Interviewer: The target is a bacterial Rieske (2Fe-2S) protein, with this sequence: MTELPVRTFRAVEPIADDTVVPYYFSDRKIRVSIARVGGRLYAFDDLCTCGDQSCPLSGGLLTGRTVMCQCHGSRYDVTNGAVVNGPAVKPLKVYEVQDRDSEIAIRL

The binder is a nanobody, numbered sequentially rather than by an antibody scheme, and it starts as: QWQLVESGGGLVQAGGSLRLSCTASGFTGPLPGMGWYRQTAGNEREWVAFINIAGSTFYADSVKGRFTISRDNAKNTVYLQMNSLKPEDTAVYYCAASVLVNRRDYRYKTYWGQGTPVTVSS

In silico complex, binder last:
């Protein structure tokens, strides 16, 4: 099986620096958050890995390159998905993403 | 539209206590997850405590056992009770909330208060 294809889409609004914006991909039934940090885009699963009830990280608090889950307080490095502090122990899945002027290219 | 206002900061001696308040206005519906952060000069803001939508609480290691976050939904207010204060707790304390502002896109916006200074003298 070859590598999965890159998807492109137009954001309804530009993704501002220091923000996290979720996008739903119905064919894969996943919601992926995209954050802009230092002018660069980073993509990761929108659902936290904190425990039984997953919460949207797009509703969390982004400080620098760390997003904090508003439901559980876990913090993740958005550049690689690593857990900075618990209660979560499992990292986020991250996705390759590129900013293409008027479009976003993401590999799911 | 959303506004967060902190209060309760001040000067206190080491070993003392303060209670910070963060009142949300311009909001309808249940309070979102809310947290407290603090900042000293020349440093990035440090996470202190968080209370989620379900009421579960989380604390940075440096404040566990001394600080308690709580909320009063009827008053749209989140509190930080700070006991056994140390000079190291001196900072400007900020309240923050991540609020759903577009349900169609699940778009969130982070709102910050203006901060309330806390000074702990030895």
């Amino acid at each position: 099986m070859t590598e999965l294809p890159v998807r492109t889409f137009r954001a309804v609004e530009p993704i501002a620096d220091d923000t996290v914006v979720p996008y739903y991909f119905s064919d894969r039934k996943i919601r992926v958050s995209i954050a802009r940090v230092g002018g660069r885009l980073y993509a990761f699963d929108d659902l936290c890995t904190c425990g039984d009830q997953s919460c949207p990280l797009s509703g969390g608090l982004l400080t620098g390159r760390t997003v904090m889950c508003q439901c559980h307080g876990s913090r993740y490095d958005v550049t690689n998905g690593a857990v900075v502090n618990g209660p979560a122990v499992k990292p986020l899945k991250v996705y390759e993403v590129q900013d293409r002027d008027s479009e976003i290219a993401i590999r799911l | 539209q959303w506004q967060l206002v902190e209060s309760g900061g001040g000067l206190v001696q080491a070993g003392g206590s303060l209670r910070l308040s963060c009142t949300a206005s311009g909001f309808t519906g249940p309070l979102p997850g809310m947290g407290w952060y603090r900042q000293t000069a020349g440093n990035e803001r440090e996470w202190v405590a968080f209370i989620n939508i379900a009421g579960s609480t989380f604390y940075a290691d440096s404040v566990k056992g001394r600080f308690t976050i709580s909320r009063d939904n009827a008053k749209n207010t989140v509190y930080l009770q700070m006991n056994s204060l140390k000079p190291e707790d001196t900072a400007v304390y900020y309240c923050a909330a991540s609020v759903l502002v577009n349900r169609r896109d699940y778009r969130y916006k982070t709102y910050w208060g203006q901060g309330t200074p806390v000074t702990v003298s030895s």

Which site are we looking at?

Designer: A surface formed mainly by target residues A11 to P22, S58 to T63 and M68 to R75, mostly strands and loops. Every structure and outcome here is a computed prediction, with no binding measurements behind it.

Interviewer: The first round swaps F58D in the binder's CDR2. Which way does binding move?

Designer: Downward, in the prediction. An aromatic ring gives way to a short, negatively charged side chain. Neither version is placed reliably on the target, so contacts cannot explain the decline. The starting design remains the current lead.

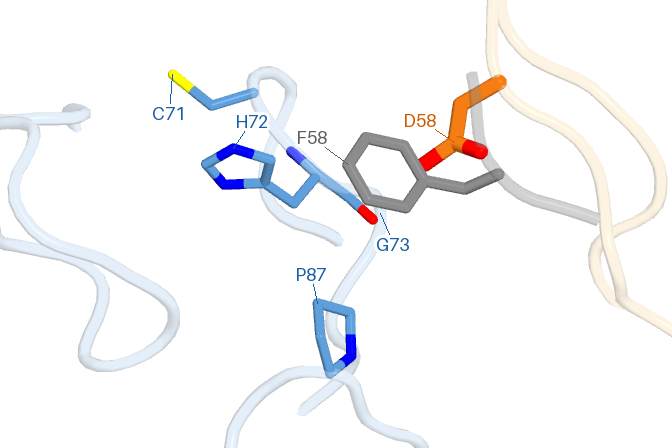
Binder swap F58D, with the old side chain gray, the new one orange, and target residues C71, H72, G73 and P87 blue. Dashes in these pictures mark polar contacts in a single prediction; the description keeps to bonds found in a majority of the models.

Interviewer: Is the N52L variant, also in CDR2, a stronger binder than the current lead?

Designer: No, it is predicted to be weaker. Leucine is similar in size to asparagine but lacks its hydrogen-bonding amide. With both poses uncertain, I cannot name a lost partner.

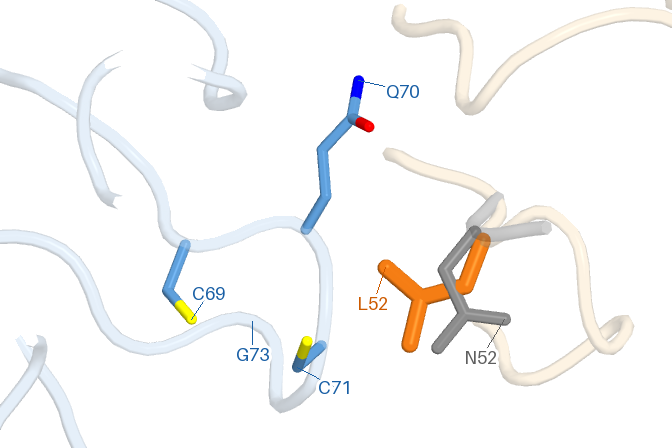
N52L with target C69, Q70, C71 and G73, the old binder superimposed on the new pose.

Interviewer: Is Y108V, in CDR3, likely to make the binder stickier?

Designer: No, the model makes it less sticky. Valine gives up tyrosine's ring, hydroxyl and reach, and the binder still has no dependable placement.

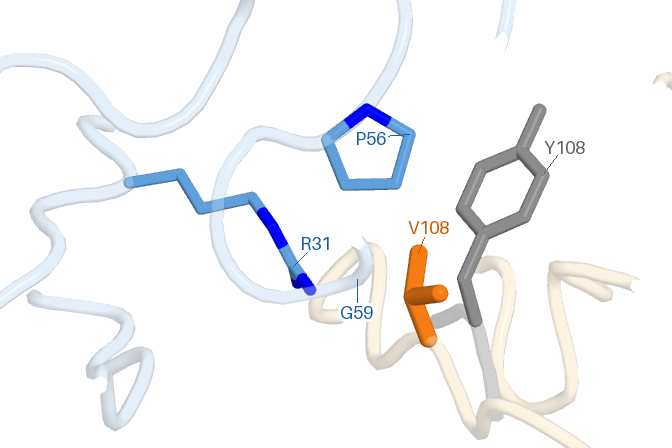
Y108V with target R31, P56 and G59, the old binder overlaid on the new pose.

Interviewer: A colleague thinks F50W, in CDR2, binds more poorly than the current lead. Is that true?

Designer: Yes, the prediction agrees. Tryptophan keeps the position aromatic but needs more room. The poses are too uncertain to say whether crowding is responsible.

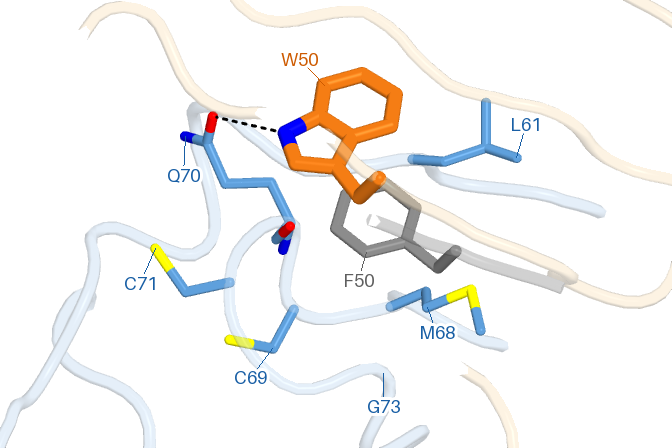
F50W with target L61, M68, C69, Q70, C71 and G73.

Interviewer: Should I expect S98E, in CDR3, to boost binding?

Designer: No, expect a decline. A small hydroxyl side chain becomes a longer, charged one, which is costly to bury without a partner. No trustworthy pose shows whether that happens here.

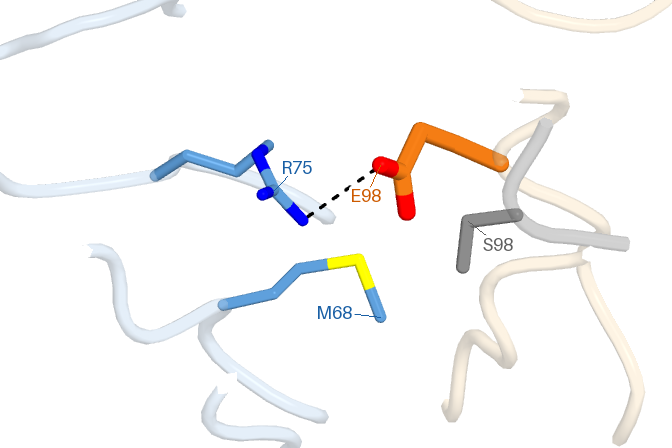
S98E with target M68 and R75, the old binder superimposed on the new pose.

Interviewer: Is S98V likely to strengthen binding?

Designer: No, it is predicted to weaken it, again without a settled pose. Valine is uncharged and branched, so charge alone cannot account for both results at this position.

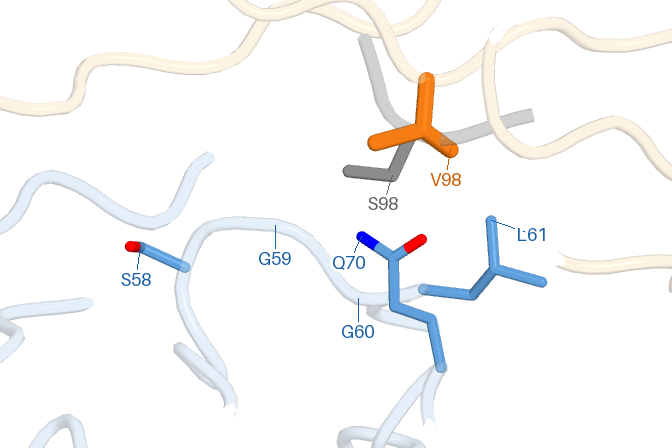
S98V with target S58, G59, G60, L61 and Q70.

Interviewer: For S98Y, what is the direction of any change?

Designer: Downward: modelled binding deteriorates. Tyrosine offers a hydroxyl, but at the far end of a bulky ring. The binder's placement stays unresolved.

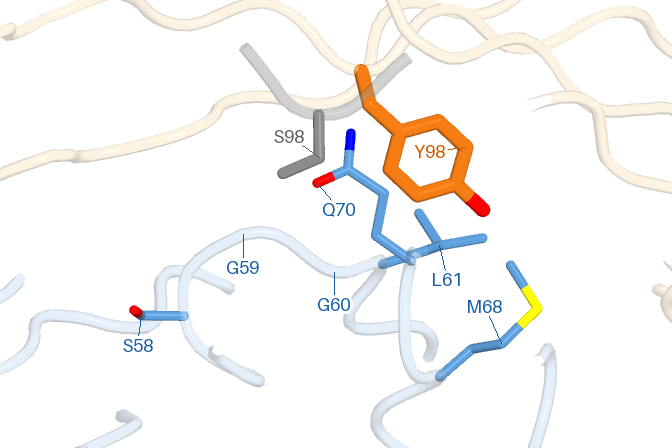
S98Y with target S58, G59, G60, L61, M68 and Q70.

Interviewer: Is the S98F variant stronger than the current lead?

Designer: No, it is computed to be weaker, and its pose is also doubtful. All four replacements are larger than serine, so I infer that this position prefers something small, perhaps with a hydroxyl near the backbone.

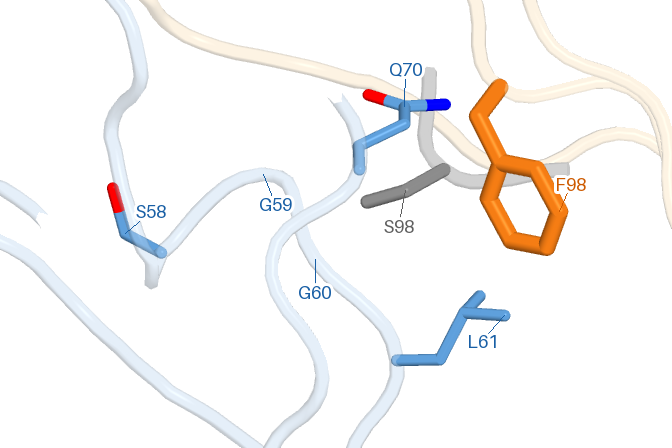
S98F with target S58, G59, G60, L61 and Q70.

Interviewer: Does T110L, in CDR3, make the binder stickier?

Designer: No, it is expected to be less sticky. Leucine adds nonpolar bulk and removes threonine's hydroxyl, but there are no reliable contacts to interpret. The starting design is still the current lead.

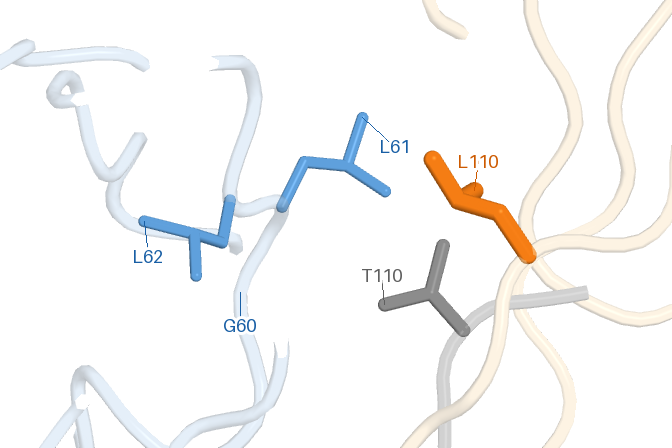
T110L with target G60, L61 and L62.

Interviewer: My colleague suspects that G33M, in CDR1, binds more poorly. What is your opinion?

Designer: It is predicted to bind far more strongly, and it becomes the current lead. With glycine, the binder has no well-defined pose. With methionine it has one, and M33 nestles against target G60, L61, M68 and Q70. A flexible, nonpolar side chain suits the leucine and methionine there, and plausibly anchors the binder by filling space that glycine leaves empty.

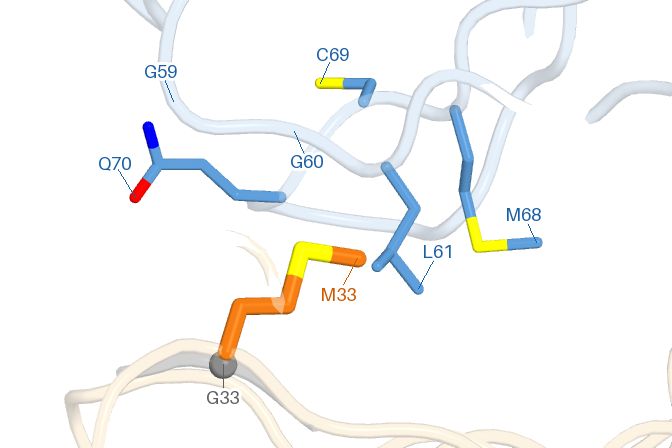
G33M with target G59, G60, L61, M68, C69 and Q70, the old binder overlaid on the new pose.

Interviewer: With M33 in place, should I expect a boost from P32S next door?

Designer: Yes, a boost is predicted, and the swap is kept. Proline makes no consistent contact, whereas S32 hydrogen-bonds to the backbone of target G59. Proline cannot donate a hydrogen bond, and glycine leaves its backbone accessible to a small polar partner, so this bond probably contributes to the gain.

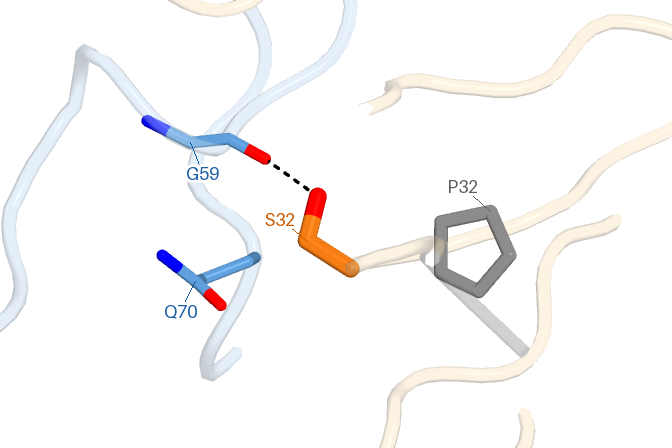
P32S with target G59 and Q70.

Interviewer: Is S32N, at that same position, likely to strengthen binding?

Designer: No, it is predicted to be about neutral, so serine stays. Asparagine keeps the bond to target G59 and adds one to target Q70, but binder S98 loses its bond to the backbone of target G60. The gain and loss may cancel.

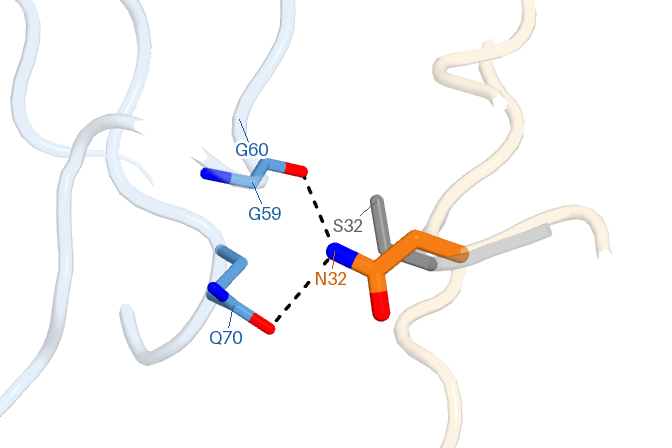
S32N with target G59, G60 and Q70.

Interviewer: Which way does binding go with R107Y, in CDR3?

Designer: Sharply downward in the model, so arginine stays. R107 forms a salt bridge with target E13, hydrogen-bonds to the backbone of E13 and P14, and lies against E13, T19 and V21. With tyrosine, the whole pose becomes uncertain. A neutral ring apparently cannot replace arginine's combination of positive charge, hydrogen-bond donors and a long, flexible stem.

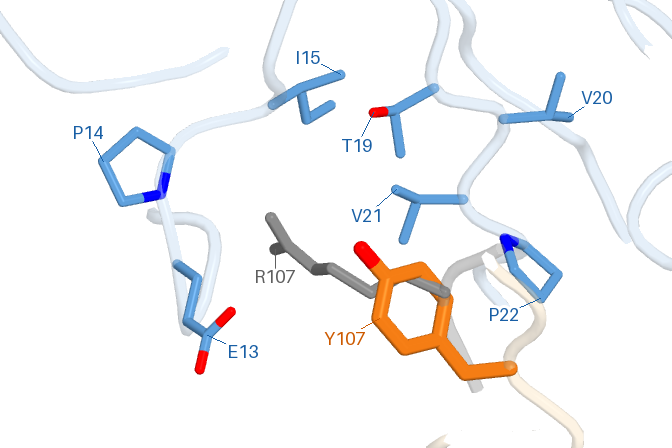
R107Y with target E13, P14, I15 and T19 through P22.

Interviewer: Is the I53R variant, in CDR2, stronger than the current lead?

Designer: Yes, it is predicted to be stronger, and R53 is carried forward with S32 and M33. Neither isoleucine nor arginine touches the target consistently, though binder F58 gains contact with target G73. A charged residue may suit this spot better or shift the loop, but direct contacts do not explain the result.

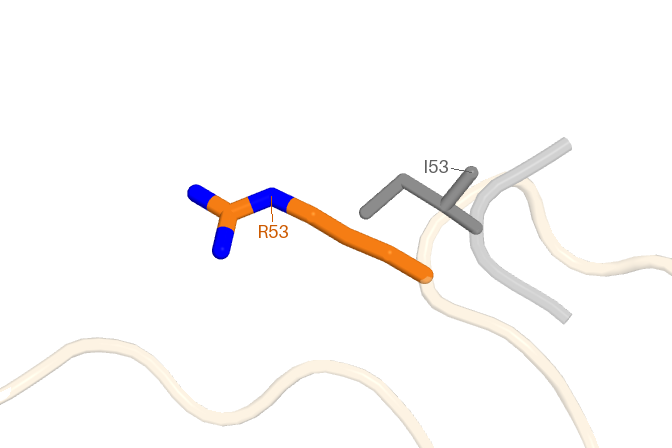
I53R, with no target residue near enough to be drawn.

Interviewer: Is P30G, in CDR1, likely to make the binder stickier?

Designer: No, it is computed to be less sticky, so proline stays. Neither residue has a lasting target contact, yet the interface shifts. Binder F50 gains contact with target H72, while binder N52 and S98 gain hydrogen bonds to the backbone of target C71 and G59, respectively. Meanwhile, binder F58 leaves target G73, binder T110 leaves target L61, and binder K109 loses its bond to the backbone of target D17. Proline's rigidity may support an arrangement that flexible glycine loosens.

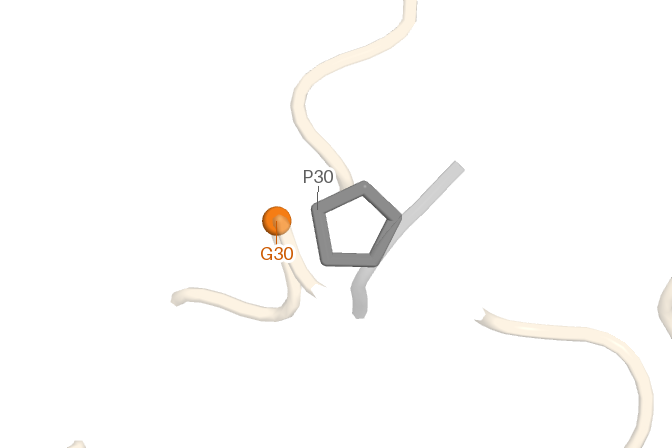
P30G, with no target residue near enough to be drawn.

Interviewer: My colleague thinks D105I, in CDR3, binds more poorly than the current lead. Do you agree?

Designer: Yes, far more poorly in the prediction, so the swap is dropped. Both side chains rest on target V12 and V21, nonpolar partners that might seem to suit isoleucine. However, binder R104 loses contact with V12, and binder R107 loses its packing against target E13 and its bond to that residue's backbone. Binder K109 does gain contact with target T19. I infer that aspartate helps position the nearby arginines, perhaps through its negative charge.

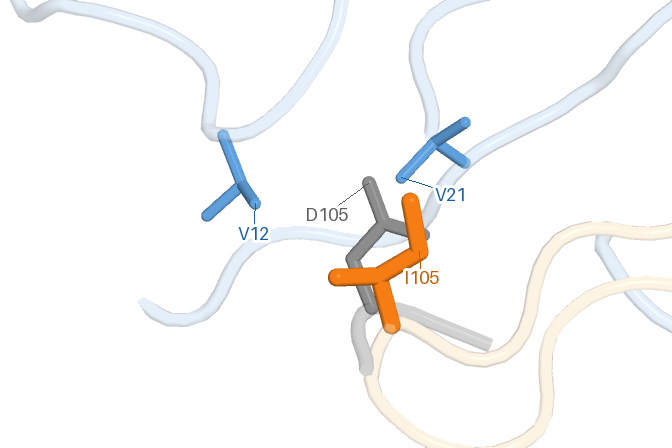
D105I with target V12 and V21.

Interviewer: Which design ranks highest across these rounds?

Designer: The one carrying P32S, G33M and I53R. It is predicted to bind far better than the start, with a confidently modelled interface. Its sequence is: QWQLVESGGGLVQAGGSLRLSCTASGFTGPLSMMGWYRQTAGNEREWVAFINRAGSTFYADSVKGRFTISRDNAKNTVYLQMNSLKPEDTAVYYCAASVLVNRRDYRYKTYWGQGTPVTVSS

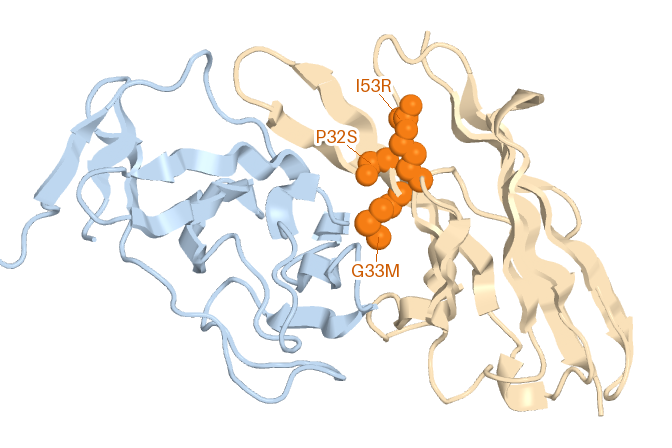
The whole final complex, with the target pale blue, the binder pale orange, and the side chains from P32S, G33M and I53R as orange spheres.

Interviewer: So what does this target want from a binder?

Designer: The predictions favor nonpolar cover over target L61 and M68, supplied by methionine at binder position 33 and the aromatic binder residues Y37, W47 and F50. Binder F58 extends the contact onto target C71 to G73, and binder N52 hydrogen-bonds to the backbone of target Q70. Small polar side chains suit the backbone at target G59 and G60, which the binder reaches with S32 and S98.

In CDR3, they favor arginine at 107 facing target E13, with aspartate at 105. Binder Y108 and T110 pair backbone to backbone with the target strand at V20 and D18. Away from direct contact, the binder fares better with proline than glycine at 30, and with arginine than isoleucine at 53.

They argue against leaving binder position 33 without a side chain, and against trading the charges at 105 and 107 for isoleucine and tyrosine, even beside nonpolar target residues. They also disfavor larger residues at 98, along with F50W, N52L, F58D, Y108V and T110L, although those comparisons all come from a binder whose pose is uncertain.